Designing a minibinder against a flavin reductase

This site on a flavin reductase family protein from the Terrabacteria group poses a mixed chemical problem. A helix displaying proline and leucines lies near polar, arginine-bearing loops, so a 66-residue binder faces both greasy and charged surfaces. All structures and binding outcomes described here are computed, not measured.

Target sequence: MEKRAIELNRLDLQPFSAFDPDGLLLVVGESVEKANVMTIGWGTFGIMWRKPVVMAMVRPTRYTWEFISEAADFTVNWLSSDKKDALQLCGTASGRDINKFAAAGLHPVQAGKVSSPILEESVLSLECRIIYKDLLRPEQFIDPLLELHYGQKDYHGLFYGEVVAATGTSAFLRKDEKDCTALHAD

Starting binder: RRNKRGRPIIINTVKLPPKDPASGTLLYAIGVFEKRGADDDYELVEIVRATVPDEAALEAVVDELR

The two are predicted to dock like this:
Amino acid sequence: MEKRAIELNRLDLQPFSAFDPDGLLLVVGESVEKANVMTIGWGTFGIMWRKPVVMAMVRPTRYTWEFISEAADFTVNWLSSDKKDALQLCGTASGRDINKFAAAGLHPVQAGKVSSPILEESVLSLECRIIYKDLLRPEQFIDPLLELHYGQKDYHGLFYGEVVAATGTSAFLRKDEKDCTALHAD
Amino acid sequence: RRNKRGRPIIINTVKLPPKDPASGTLLYAIGVFEKRGADDDYELVEIVRATVPDEAALEAVVDELR
């Protein structure tokens, strides 16, 4: 499985299957030695402020909050389908209790552009600088059913990361010697 | 051990605007969540809507979902 830097205008992501059902790995830390990992099943990506952005959602009750609430950056990491056990472990265990990297067989490595590490086992890693954050405000819920997810009033923090690097396998490149790509982006 | 999979559950409710306000009944959405592991993370596995005459009747519906 060979990974390479991917130009962001060539990145091929499916927004409605990336997070759900298996999840992605959020990694936050000052270094390889001081980092936490958590599976995230909710988020978005697209263009905001004319920048490529990933928005990650973290409840303030999770151990990851202690890392991300004052962090400058994070990474988001895709695993191959044969590593669903690692995704499940990182989504159900707490980093307060165990070293999730070791338990899940994951090896954090230094990222190219951010302090938060990326994962050696990833098939795609996005390096993200946090450029905006907010907290969900229940008075802004237009659909009252959204409140069902917050019985403990643990409304998510929203962390908007500008994607500054992508490293992944060819599966994440648009397959496009076709006419419909690369309009005038260079 | 209160569900089909042997996992602990929690139930959250949200009061909704009633479909017929003149009826005097209450409308609730009821979310059933299953515990996903060692932390406090729960996954929503079912949403049920219930029209009930009062809060005591809601509690009976909630108890049946456990």

Initially, the binder's Val14, Leu16, Ala29, Phe33, Leu44 and Ile47 cover the target helix spanning Pro144 to His149, while its Asp39 and Asp41 form salt bridges with target Arg62. Each variant is made from the baseline, the best design so far, and substitutions always refer to the binder.

1. In this model, Asn12→Asp, Val14→Trp and Phe33→Leu appear to leave the binder far worse at binding. In the baseline, all three strand positions meet target Leu148, with Asn12 hydrogen-bonding to its backbone. The variant cannot be placed reliably on the target. Tryptophan may crowd the helix, but the substitutions cannot be judged separately.

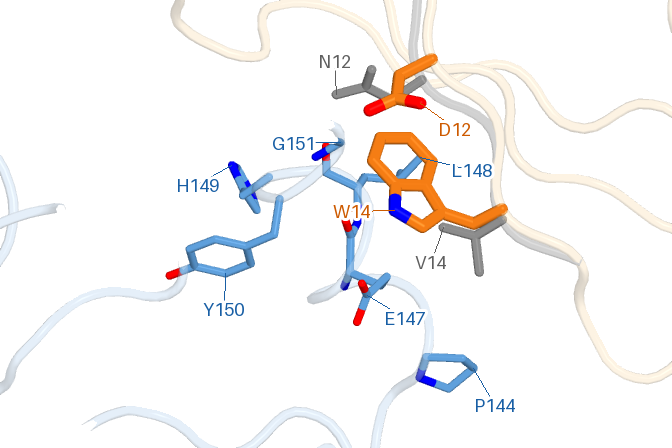
Val14→Trp and Asn12→Asp, overlaid on the baseline pose near target Pro144, Glu147, Leu148 and Gly151, with old side chains gray, new ones orange and target residues blue. Here and below, any dashes link polar atoms that lie close in one sampled model; only those that persist from model to model count as bonds in the text.

2. The predicted verdict on Ala60→Arg is essentially unchanged binding. This position lies in the binder's helix, and neither side chain makes steady contact with the target, which probably explains why the added charge matters so little. The baseline keeps alanine.

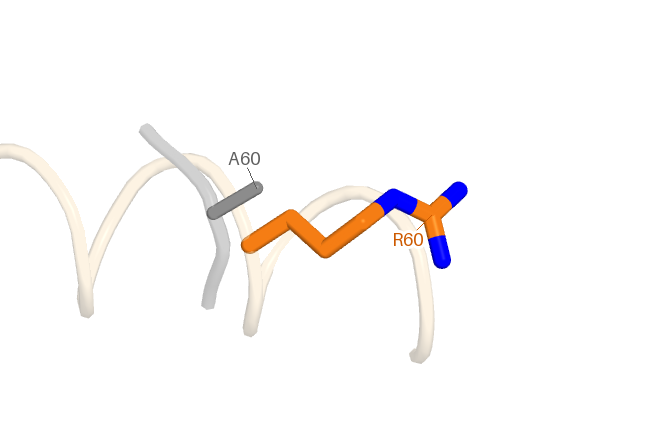
Ala60→Arg, with no target residue close enough to draw.

3. Modeling suggests that, with Leu16→Ile, Gly31→Leu and Arg49→Lys, the binder loses much of its affinity. Its loop residue Leu16 ordinarily rests on target Pro144 and Leu145, while the two strand positions only graze that helix. No trustworthy complex emerges. Altered branching at position 16 or added bulk at 31 could spoil the fit.

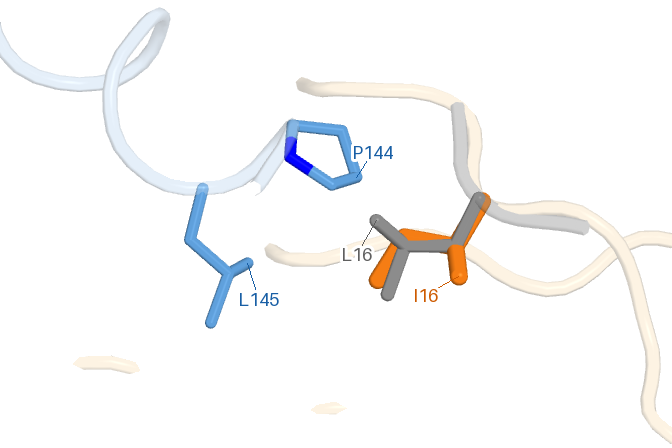
Leu16→Ile, overlaid on the baseline pose beside target Pro144 and Leu145.

4. For Asn12→Gly, Phe33→Gly and Leu44→Ala, the predicted call is sharply reduced binding. The original side chains together engage target Leu148, His149 and Gly151, and without them the binder's placement is uncertain. Lost surface is one plausible cause; another is that flexible glycines tend to destabilize strands.

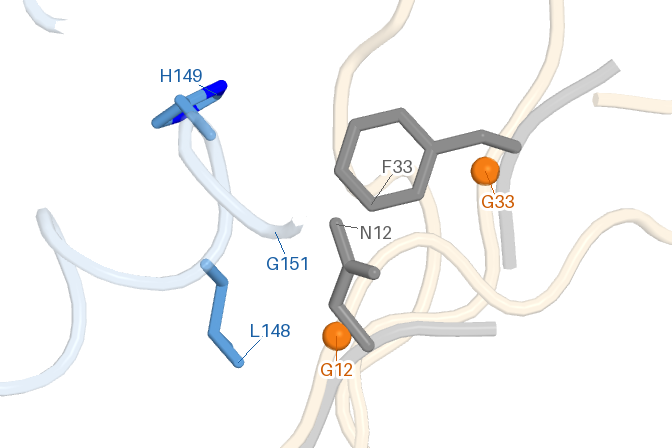
Asn12→Gly and Phe33→Gly, with target Leu148, His149 and Gly151.

5. Checked computationally, Val14→Leu, Ala29→Pro and Ile30→Val look like a large downgrade. In the baseline, Val14 and Ala29 lie against target Leu148, and Ile30 brushes it. The variant has no dependable pose. Proline is a suspect because it lacks the amide hydrogen used in strand pairing, although it is not tested alone.

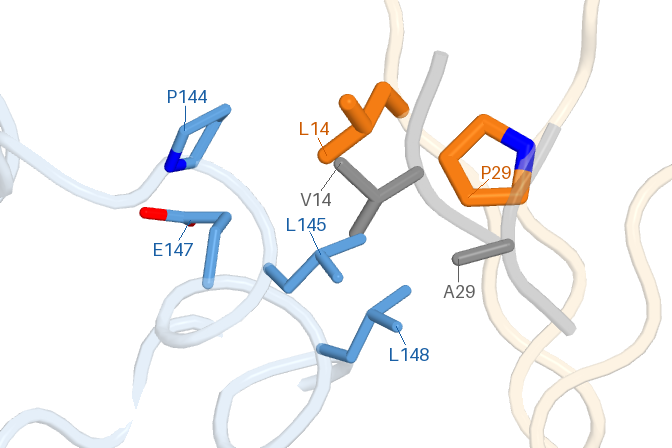
Val14→Leu and Ala29→Pro, with target Pro144, Leu145, Glu147 and Leu148.

6. Predicted binding after Gly37→Gln, Asp41→Tyr and Arg49→Tyr remains comparable. In the binder's loop, Tyr41 still leans on target Arg62 but gives up the salt bridge. Positions 37 and 49 stay marginal, and binder Phe33 shifts from target Leu148 to Gly151. An aromatic ring against arginine may offset the lost charge pair. The starting design remains the baseline.

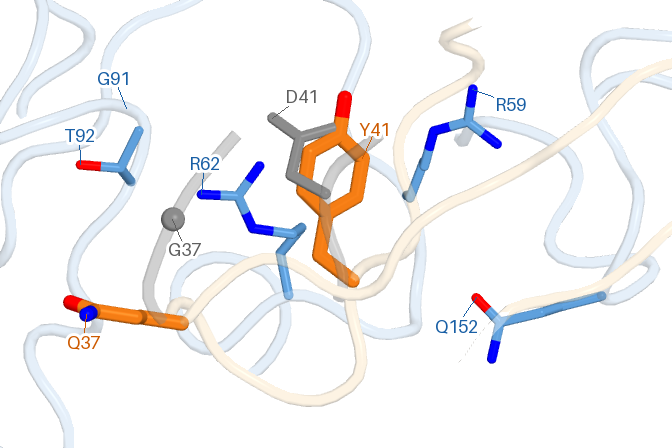
Asp41→Tyr and Gly37→Gln, with target Arg59, Arg62, Thr92 and Gln152.

7. In this model, Phe33→Asn and Ala38→Ile appear to make the binder far better at binding. Strand position 33 trades packing against target Leu148 and His149 for a hydrogen bond to the Leu148 backbone, a natural partner for a small amide. Loop position 38 exchanges its backbone hydrogen bond with target Thr92 for contact with Ser94 and Asp97. Binder Asp41 gains a salt bridge to target Arg59, although it also nears target Asp154, and binder Arg36 approaches the like-charged target Arg62. Neither substitution can take sole credit, and both enter the baseline.

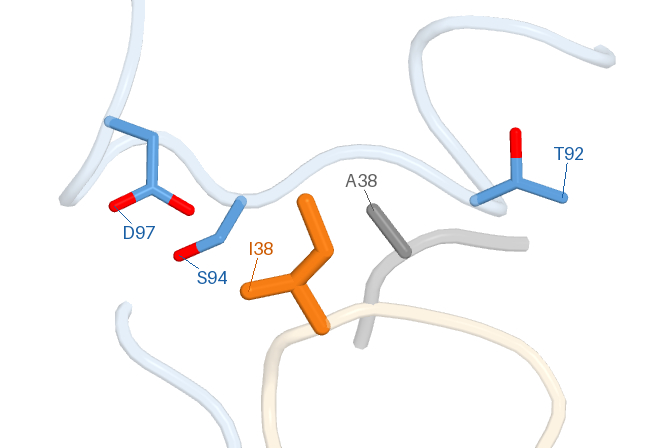
Ala38→Ile, with target Thr92, Ser94 and Asp97.

8. The computed verdict on Ile10→Val, Leu16→Phe and Ala29→Ser is greatly reduced binding. Binder position 10 still meets target Gly151 and Gln152, position 16 still covers Pro144 and Leu145, and position 29 remains peripheral. Only the backbone hydrogen bond from binder Asp40 to target Gln152 disappears, so the contacts do little to explain so large a drop.

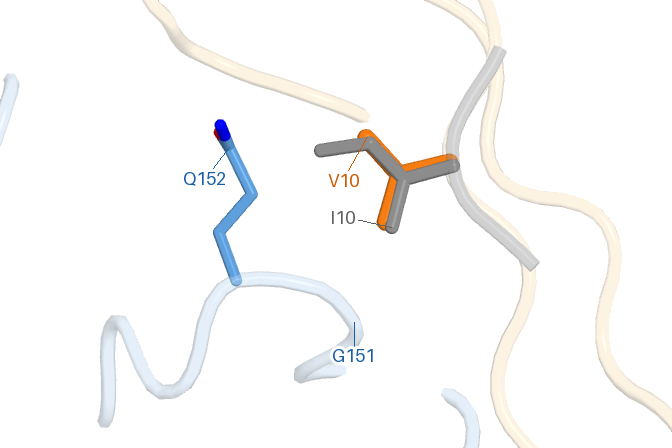
Ile10→Val, with target Gly151 and Gln152.

9. Modeling suggests that, with Val14→Leu, Ile30→Met and Asp40→Glu, the binder loses affinity. The longer Glu40 reaches target Arg62 and Thr92 in place of bonding to Gln152, while binder Asp39 loses its own bridge to Arg62. Similarly, Leu14 moves off target Glu147 and Leu148 to cover Pro144 and Leu145, which binder Leu16 vacates. Position 30 stays marginal. The longer side chains seem to displace their neighbors, and the baseline stands.

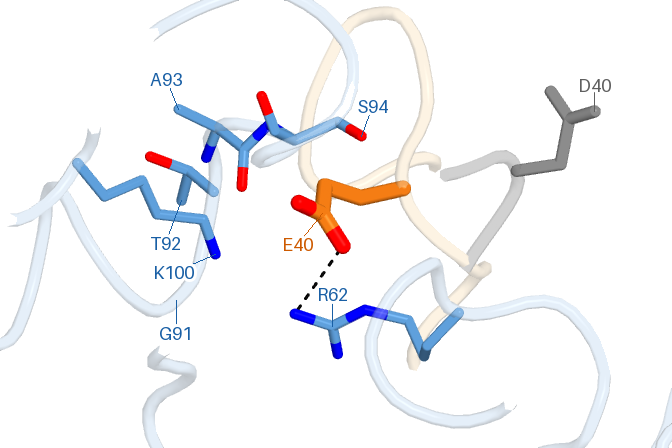
Asp40→Glu, with the old binder overlaid on the new pose near target Arg62, Thr92 and Ser94.

10. For Leu16→Glu and Asp41→Tyr, the prediction is much weaker binding. Baseline Leu16 covers target Pro144 and Leu145, and Asp41 pairs with target Arg59 and Arg62; the variant yields no reliable arrangement. Since variant 6 tolerates Tyr41, a charge on the nonpolar patch seems the likelier culprit, though Asp41 now has an additional salt bridge to lose.

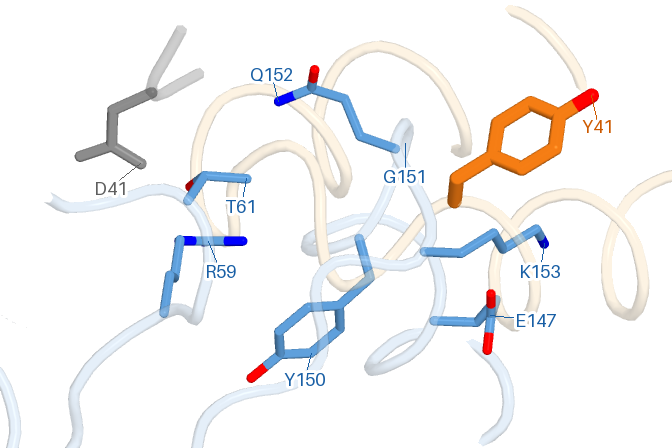
Asp41→Tyr, overlaid on the baseline pose near target Arg59, Thr61, Tyr150 and Gln152.

11. On computation, Ile30→Gln, Asn33→Asp and Arg49→His look like a major downgrade. Binder Ile30 and Arg49 only skim the target helix, whereas Asn33 bonds to its backbone at Leu148. Aspartate has nearly the same shape but lacks the amide donor, which may break that bond. The modeled complex is too uncertain to confirm this.

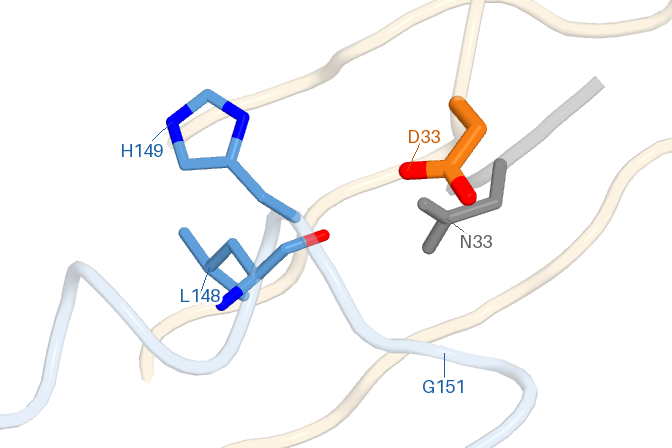
Asn33→Asp, with target Leu148, His149 and Gly151.

12. Predicted binding after Arg36→Thr improves. The loop arginine sits near target Arg62, positive beside positive, whereas threonine makes no lasting target contact. Binder Ile38 now reaches target Arg62 and Thr92, and binder Asp39 meets target Tyr63. Removing the repulsion probably lets the loop settle closer. Thr36 is carried forward.

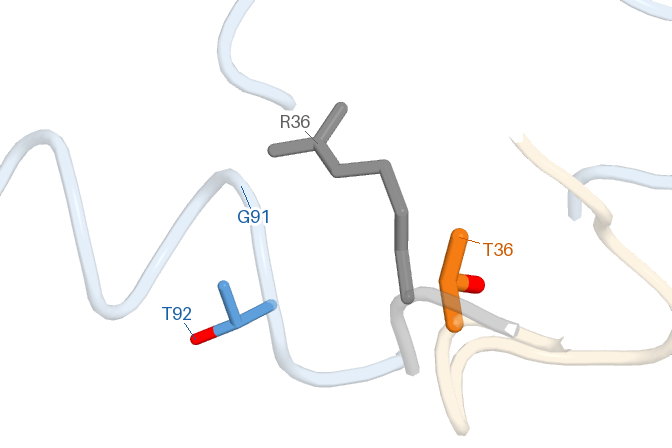
Arg36→Thr, with target Gly91 and Thr92.

13. In this model, Arg1→Glu, Gly37→Ser and Ile38→Ala appear to leave the binder better at binding. Ser37 rests against target Thr92, where glycine makes no steady contact. Restored Ala38 gives up isoleucine's packing but recovers the backbone hydrogen bond with that threonine, suggesting that small side chains suit this approach. Position 1 has no steady contact either way, though its charge reversal could contribute. All three join the baseline.

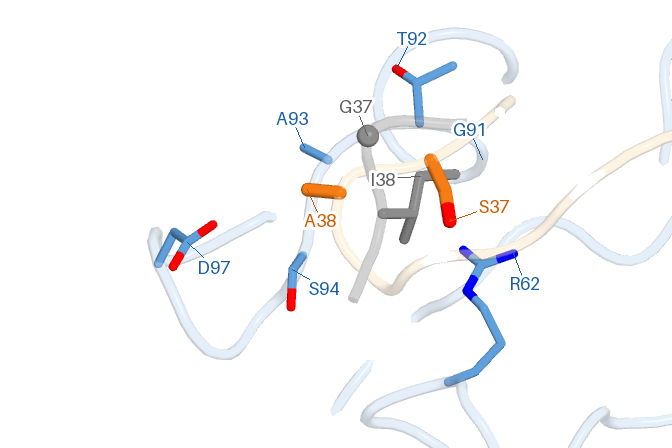
Ile38→Ala and Gly37→Ser, with target Arg62, Thr92, Ser94 and Asp97.

14. The predicted verdict on Ile10→Phe, Ala29→Tyr and Asp41→Leu is far weaker binding. Baseline Ile10 lies on target Gly151 and Gln152, and Ala29 just reaches target Leu145 and Leu148, so aromatic rings may not fit. Leucine also cannot reproduce the salt bridges of binder Asp41. Without a credible pose, these explanations remain conjecture.

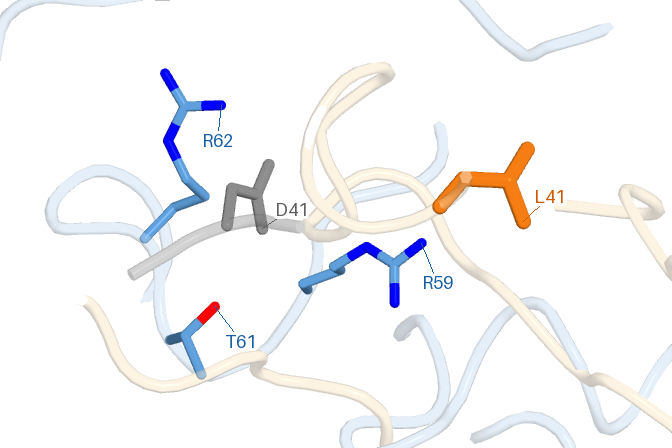
Asp41→Leu, overlaid on the baseline pose near target Arg59, Thr61 and Arg62.

15. Modeling suggests that, with Gly31→Met and Asp40→Phe, affinity falls steeply. Binder Gly31 lightly touches target Leu148, and Asp40 makes a backbone hydrogen bond to target Gln152. The new contacts cannot be established. As in variant 3, enlarging position 31 may crowd the target helix, but neither variant isolates that change.

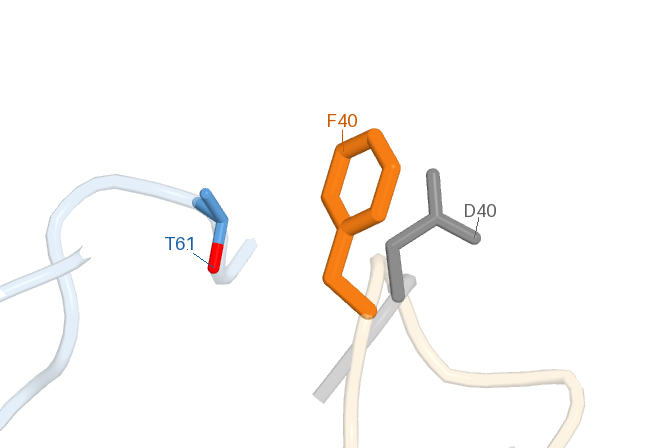
Asp40→Phe, with target Thr61.

16. For Asn33→Val, the predicted call is reduced binding. Valine's side chain cannot hydrogen-bond and only grazes target Leu148. Binder Asn12 switches from the backbone of target Glu147 to that of Leu148, and binder Ile10 leaves target Gly151 and Gln152. New hydrogen bonds from the binder's loop to target Thr61 and Arg62 apparently do not compensate. This single substitution supports a role for the amide, and Asn33 stays.

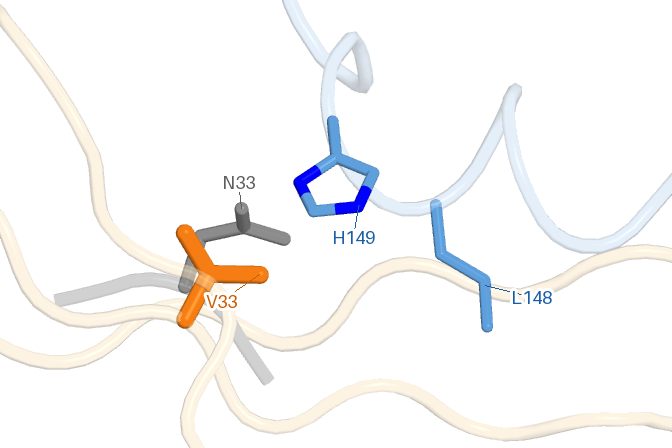
Asn33→Val, with target Leu148 and His149.

The best design overall is variant 13, which differs from the start by Arg1→Glu, Phe33→Asn, Arg36→Thr and Gly37→Ser. It is predicted to bind far better than the starting binder, with a confidently modeled interface.

Final binder: ERNKRGRPIIINTVKLPPKDPASGTLLYAIGVNEKTSADDDYELVEIVRATVPDEAALEAVVDELR

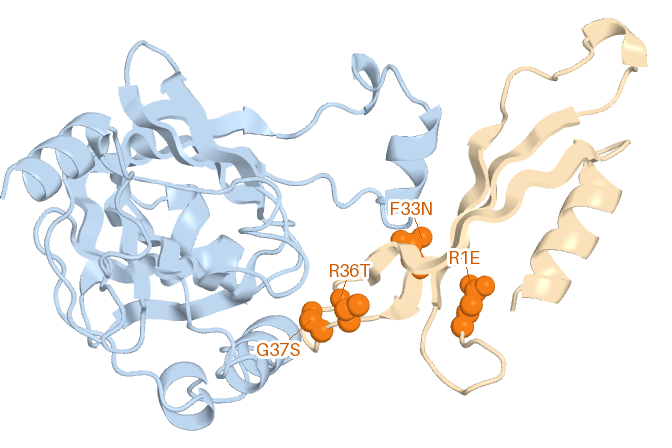
The whole final complex, with the target pale blue, the binder pale orange and side chains that differ from the start as orange spheres.

Against the target's nonpolar helix, the predictions favor medium-sized aliphatic side chains: binder Val14, Leu16, Leu44 and Ile47, with Ile10 and Tyr42 extending the contact to target Gln152. They also favor amides at binder positions 12 and 33, bonding to the backbone of target Glu147 and Leu148. Of these positions, only 33 is tested alone.

Against the polar region, they favor a binder loop with neutral Thr36, small Ser37 and Ala38 beside target Thr92, and a run of aspartates. Binder Asp39 pairs with target Arg62 and Arg96, Asp40 bonds to target Gln152, and Asp41 pairs with target Arg59 and Arg62, although tyrosine at 41 is tolerated in one combination.

The predictions argue against positive charge at binder position 36. More tentatively, because these substitutions come in groups, they discourage charge at 16 or 33, added bulk at 14, 29 or 31, and new glycines or prolines in the contacting strands.